User: The target is a SET domain-containing protein from Dothideomycetes.

Target sequence: MDPRLHDDCITLIRSPDLVLISNTPKGRGVFAARDIPGSTVLDVCPVLVLSAEENEDHIKKTSLYHYTYNWPLPVTDCNNRNTITIETRQAVIFGLGSLFNHSSRHQNVGWQRDLDQLLITYRTLRDIKAGEELCISYGDRLTFDDVGTASGDDDSSGASDRSADGNGLDNLARIQPDL

Starting minibinder: SPPRYRVRLRLRIKGEPPRLKTVPNVLEEDVLNHGYDQIDESLKGKKYDSGEVIKEVTWERILTPAEAAAQ

Computed backbone of the complex, before any changes:
Amino acid sequence: MDPRLHDDCITLIRSPDLVLISNTPKGRGVFAARDIPGSTVLDVCPVLVLSAEENEDHIKKTSLYHYTYNWPLPVTDCNNRNTITIETRQAVIFGLGSLFNHSSRHQNVGWQRDLDQLLITYRTLRDIKAGEELCISYGDRLTFDDVGTASGDDDSSGASDRSADGNGLDNLARIQPDL
Amino acid sequence: SPPRYRVRLRLRIKGEPPRLKTVPNVLEEDVLNHGYDQIDESLKGKKYDSGEVIKEVTWERILTPAEAAAQ
Repeated sequence: MDPRLHDDCITLIRSPDLVLISNTPKGRGVFAARDIPGSTVLDVCPVLVLSAEENEDHIKKTSLYHYTYNWPLPVTDCNNRNTITIETRQAVIFGLGSLFNHSSRHQNVGWQRDLDQLLITYRTLRDIKAGEELCISYGDRLTFDDVGTASGDDDSSGASDRSADGNGLDNLARIQPDL
Repeated sequence: SPPRYRVRLRLRIKGEPPRLKTVPNVLEEDVLNHGYDQIDESLKGKKYDSGEVIKEVTWERILTPAEAAAQ
């Protein structure tokens, strides 16, 4: 049976053009082994969302705690049809996601959660030259300040805004709703 | 034209006053995106226990003139 014929199959993708370098002056980092075009998927990572008890009683006491991501968990309380409450949990990323170093100034990799399928996808924000370190940003200030759909009312046409800068990726700001 | 929404965001971080933001004219596909994207500098690179960071996302559909006339 070919598993690709299942409707709910998820294709896992990892770029072959990545290397991990463990002995840099900054410690470990993920680097481009070759030129990588912008908008290239680097890794599609399944995640495990930890329960509050699991995190508090166990994971926080381990080195794994330093590799988890904040993960939004929608908690539907509701009879209120137009309101969602979102609590923050911790998630373990199965893949390269925990190995990218952070650099707000030199970010060249974006990431996007898929809350329905429990995935996080990493993608280049611009063309990357061989030898560059691949860096993410752990914040998403762009999403609050980049209300691109909402700032449509001030449509400063002609200003290609920063959120389009360097990619056509869903610009870090796209966060899928829960299941 | 696709439906548009007014999105209201309330961010609560334990021990801090709530932060409020209203985002007009949001496409349906982006409504919850604003609820999940949020980390300001105070959250960047930090981890939180369950319940320490809570966001409420409330949205209201903005009717087109044709839809309003049909009401």

Expert: Every structure and outcome here is a computed prediction, with no experimental confirmation.

User: What does K44Q+I54S do to the binder?

Expert: Predicted affinity rises. Loop residue K44 rests against target Y138 and G139, whereas glutamine only grazes Y138. Position 54, in the third strand, makes little contact either way. The binder shifts, losing a backbone hydrogen bond from its V53 to target T88 while its D40 gains a salt bridge to target R113. That repositioning may explain the gain, though neither substitution can be credited alone. This variant becomes the parent sequence.

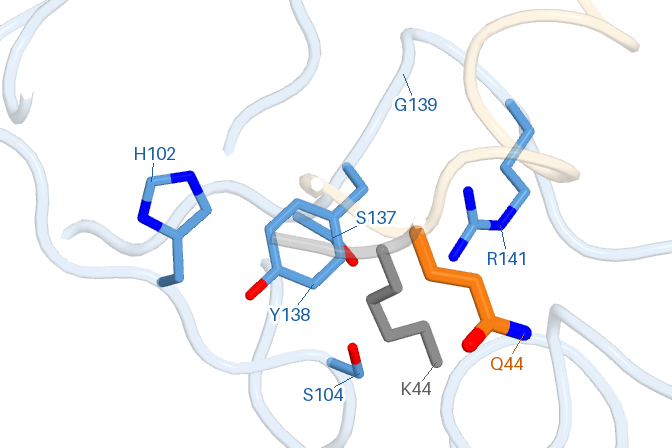
K44Q near target Y138 and G139, with the old side chain gray, the new one orange and target residues blue. Dashes in these pictures mark polar contacts in a single prediction; the discussion ignores those that don't recur across predictions.

User: And R19I+Q44N+K47L?

Expert: Predicted affinity falls sharply, and the parent stays. No reliable bound arrangement emerges. Binder R19, in the second strand, has no steady contact, and Q44 has little. Loop residue K47, however, hydrogen-bonds to target T68 and the backbone of Y65. Leucine's side chain cannot form such bonds, making K47L the likeliest cause.

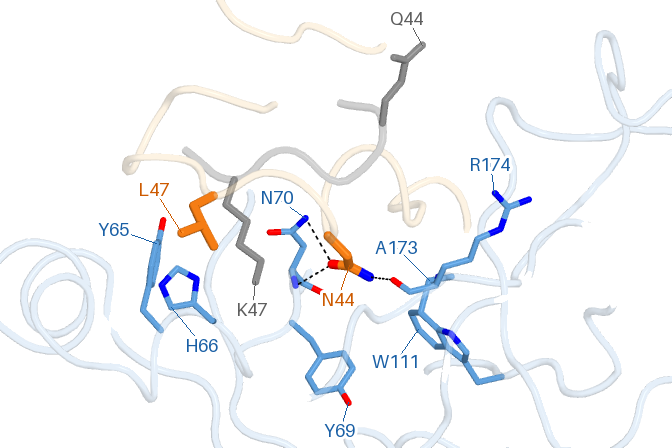
K47L and Q44N with target Y65, H66, N70 and W111.

User: What about R19T+I39V+E41S?

Expert: This brings a large fall in predicted affinity and is not kept. In the parent's first helix, I39 lies against target I86 and E41 forms a salt bridge with target R141. Valine shortens the hydrophobic side chain and serine removes the charge, but the variant docks too uncertainly to separate their effects from that of R19T.

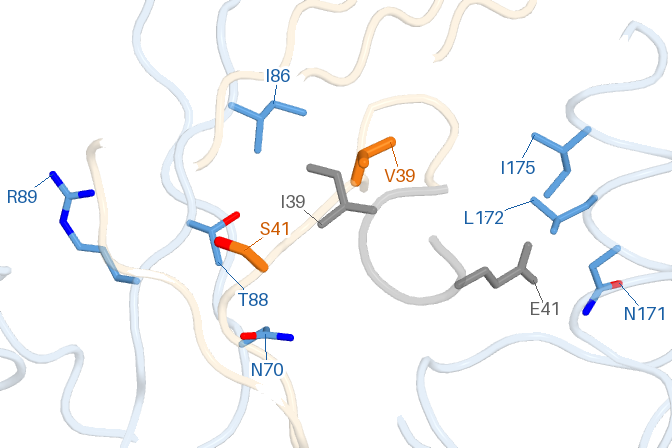
E41S and I39V overlaid on the parent's pose, with target N70, I86 and T88.

User: How does T58I fare?

Expert: Predicted affinity falls, so threonine stays. In the binder's third strand, T58 hydrogen-bonds to target T83, while isoleucine can only lean against it. Losing the hydroxyl may cost something in this pose.

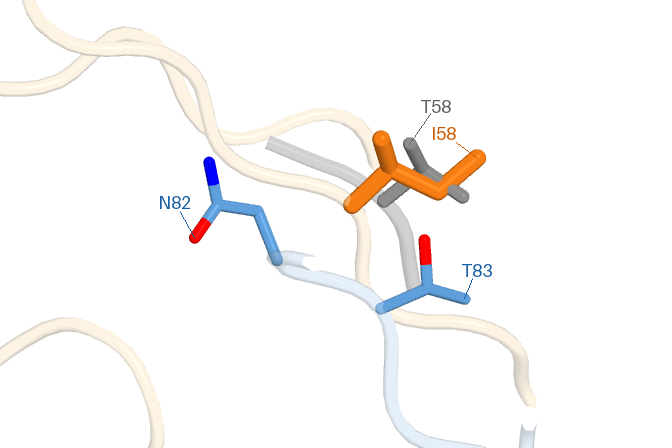
T58I beside target N82 and T83.

User: What happens with K55F?

Expert: Predicted affinity rises substantially, making this the parent sequence. Either residue at this third-strand position forms a backbone hydrogen bond with target I86. The binder resettles, bringing its D40 against target W111 and its Q44 against target Y138, while its Y36 leaves target P74. Phenylalanine suits strands and hydrophobic neighbors, but its direct contacts here do not explain so large a gain.

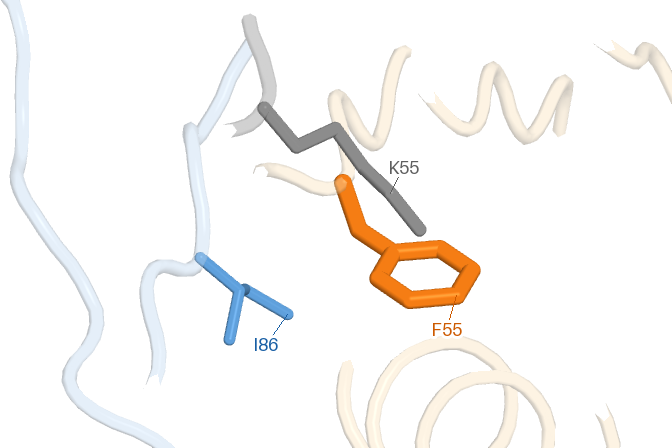
K55F beside target I86.

User: And Q44K+S54I?

Expert: Predicted affinity falls, and the parent is unchanged. Binder Q44 sits against target Y138, which the restored lysine only brushes, and position 54 remains peripheral. Reversing the earlier pair supports its benefit, still without showing which member matters.

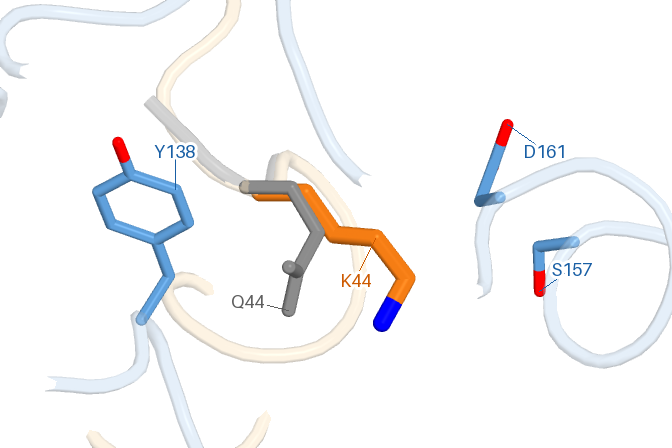
Q44K with target Y138 and D161, the parent overlaid on the new pose.

User: What does N33E+E41K do?

Expert: It raises predicted affinity and is carried forward. Both positions are in the binder's first helix. N33 has no steady partner, whereas glutamate forms a salt bridge with target R141. Binder E41 sits near the similarly negative target D140, and lysine removes that repulsion while making only light contact. Better charge matching is a plausible reason, with either or both contributing.

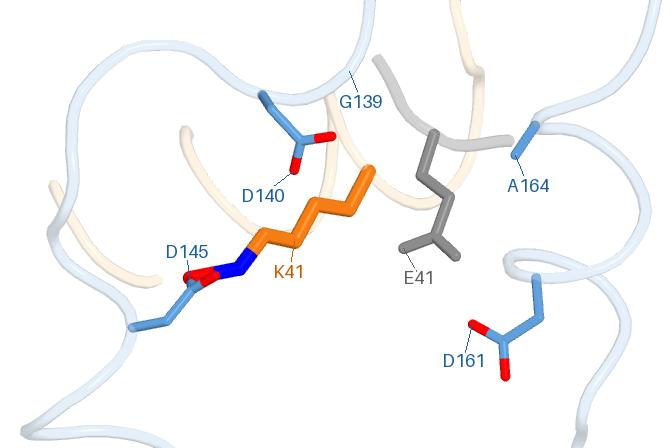
E41K near target G139 and D140.

User: How about D30E+T58I?

Expert: Predicted affinity holds about level, and the parent stays. Binder position 30, in the first helix, has no steady contact before or after. I58 again gives up the hydrogen bond to target T83. Either that bond matters less in this background or D30E offsets its loss.

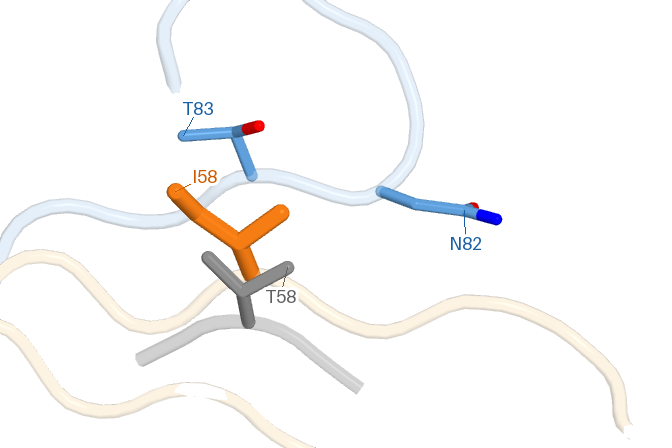
T58I with target N82 and T83.

User: And R19T+I39R+W59Y?

Expert: Predicted affinity falls steeply, so these are dropped. No dependable complex is modelled. Binder W59, in the third strand, normally hydrogen-bonds to target N82 through its backbone, which tyrosine could also do. I39R puts a long, charged side chain against hydrophobic target I86 and looks more disruptive, though this variant cannot isolate it.

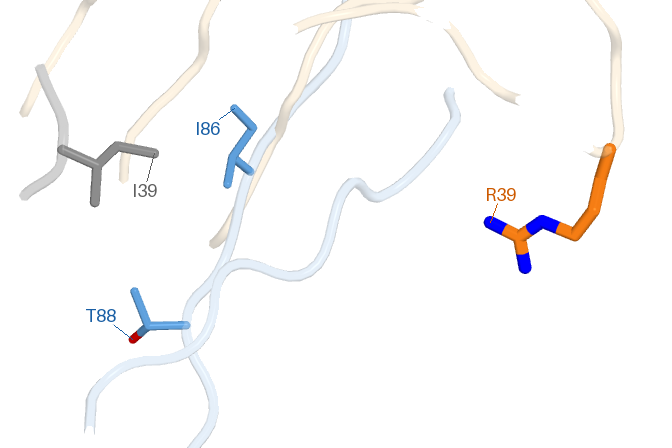
I39R overlaid on the parent's pose, with target I86 and T88.

User: What comes of D40Q+Q44M?

Expert: There is a large fall in predicted affinity, and the parent remains. The variant finds no convincing placement. In the parent's helix, D40 lies against target W111 and forms salt bridges with R113 and R141, while binder Q44 makes only glancing contacts. Neutral glutamine cannot pair with those charges, which probably matters more than the methionine.

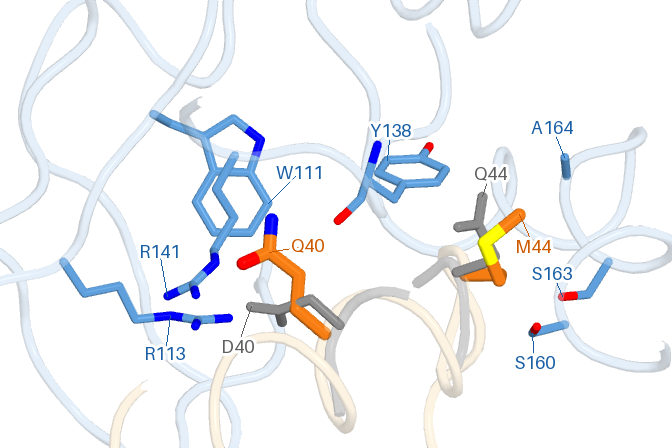
Q44M and D40Q overlaid on the parent's pose, with target W111, R113, Y138 and R141.

User: What about K41L+S42N+D49N?

Expert: Predicted affinity falls, and none is kept. Binder L41 gains contact with target G139 and L142, while its helix neighbor at 42 has no steady partner either way. In the binder's loop, N49 escapes repulsion from target E56 but trades a salt bridge with target K60 for a hydrogen bond. Binder S50 also loses its hydrogen bond to target E56. These loop changes may outweigh the added packing.

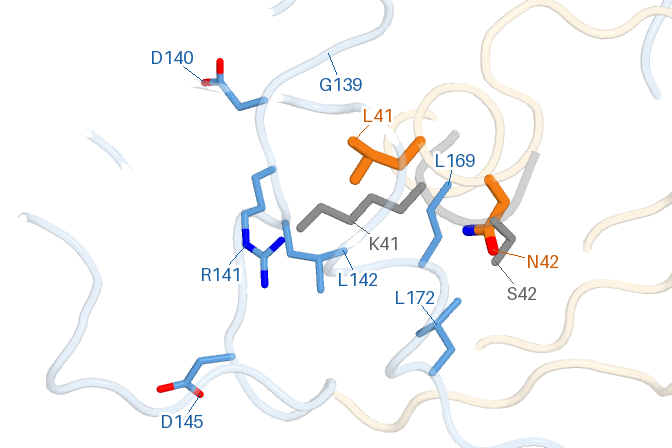
K41L and S42N with target G139, D140 and L142.

User: And I39H?

Expert: Predicted affinity falls sharply, so isoleucine stays. Swapping the binder's hydrophobic contact with target I86 for a polar ring is enough to leave the docking unresolved. The variants carrying valine or arginine here fare similarly, suggesting that both shape and hydrophobicity count.

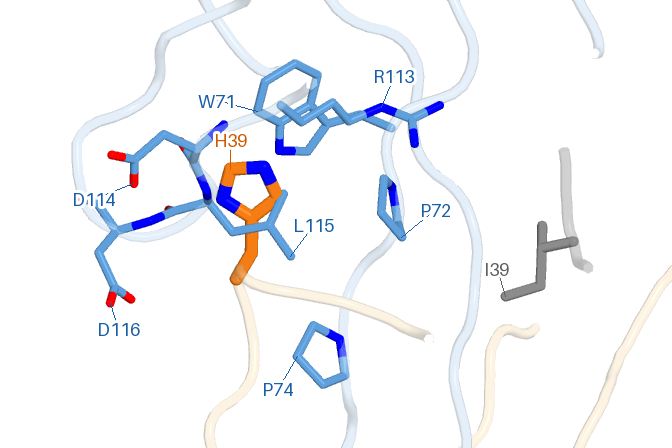
I39H overlaid on the parent's pose, with target P72, P74 and L115.

User: What does W59Y do alone?

Expert: Predicted affinity barely moves, and the parent is retained. Tyrosine keeps backbone pairing with target N82 and contact with I84, loses contact with T83, and adds a hydrogen bond to the backbone of R81. Either aromatic seems acceptable, so W59Y is unlikely to explain the fall with R19T+I39R+W59Y.

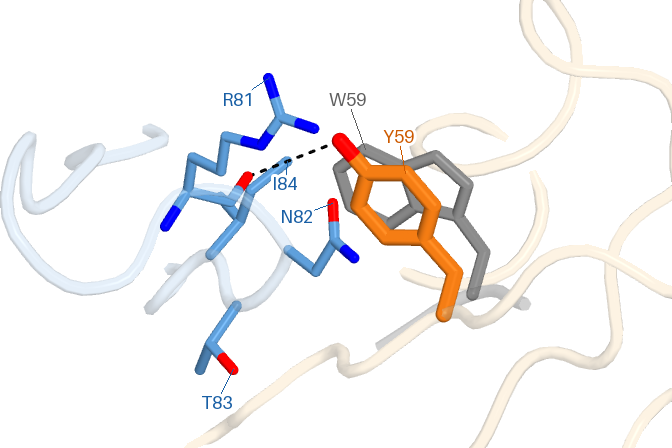
W59Y with target R81, N82, T83 and I84.

User: And G35A+D37E+W59Y?

Expert: Predicted affinity rises, and this becomes the parent sequence. In the binder's helix, A35 skims target I86 as glycine does, and E37 loses the salt bridge that D37 makes with target R141. Binder Y59 keeps the backbone bonds to target N82, while binder T58 now touches target T83 without a hydrogen bond. The contacts do not explain the gain. Alanine and glutamate favor helices more than glycine and aspartate, so a steadier helix is one possibility.

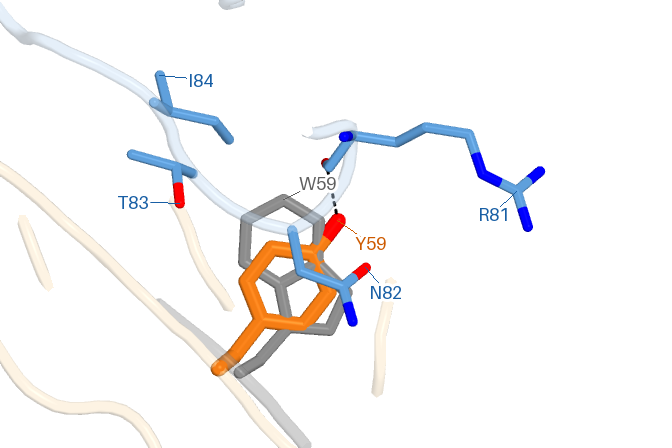
W59Y beside target R81, N82, T83 and I84.

User: How does S50Q fare?

Expert: Predicted affinity is essentially unchanged, so serine stays. This binder loop residue keeps its backbone hydrogen bond to target E56. Glutamine loses serine's side-chain bond to that residue but reaches target R89 and A52, apparently an even exchange.

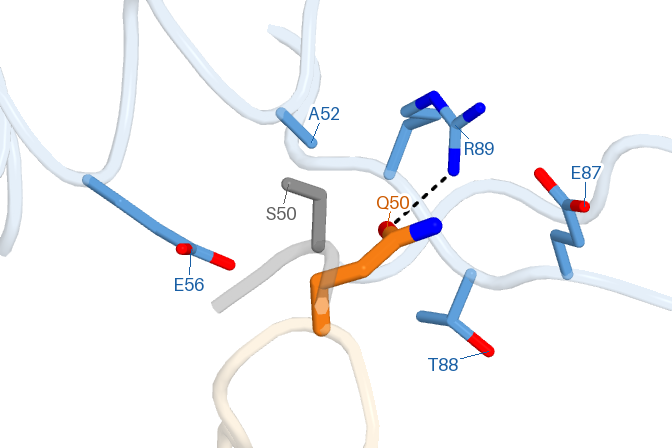
S50Q with target A52, E56 and R89.

User: Which design is best overall?

Expert: The one carrying N33E+G35A+D37E+E41K+K44Q+I54S+K55F+W59Y. Its predicted affinity is far above that of the starting binder, and its interface is modelled confidently.

Its sequence: SPPRYRVRLRLRIKGEPPRLKTVPNVLEEDVLEHAYEQIDKSLQGKKYDSGEVSFEVTYERILTPAEAAAQ

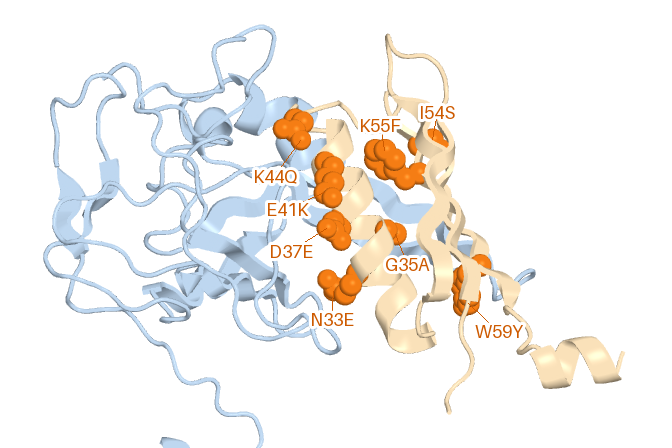
The final complex, with the target pale blue, the binder pale orange and side chains that differ from the start as orange spheres.

User: What does this target want from a binder?

Expert: The predictions favor a strand that pairs with the target's own, through backbone bonds from binder F55, V57 and Y59 to target I86, I84 and N82. Phenylalanine is preferred over lysine at 55 and lies against target I86 in the final model, while tryptophan or tyrosine serves at 59. The binder's helix adds hydrophobic cover, with L32 on target I84, Y36 on target P72, I86 and L115, and especially I39 on target I86.

Among polar contacts, they favor an acidic binder residue at 40 facing target R113, lysine at 47 bonding to target Y65 and T68, and aspartate at 49 pairing with target K60. Binder position 50 accepts serine or glutamine.

The predictions weigh against replacing binder I39, which is the clearest warning because I39H is tested alone. They also discourage removing the charges at binder positions 40, 47 and 49, though that evidence comes from combined substitutions.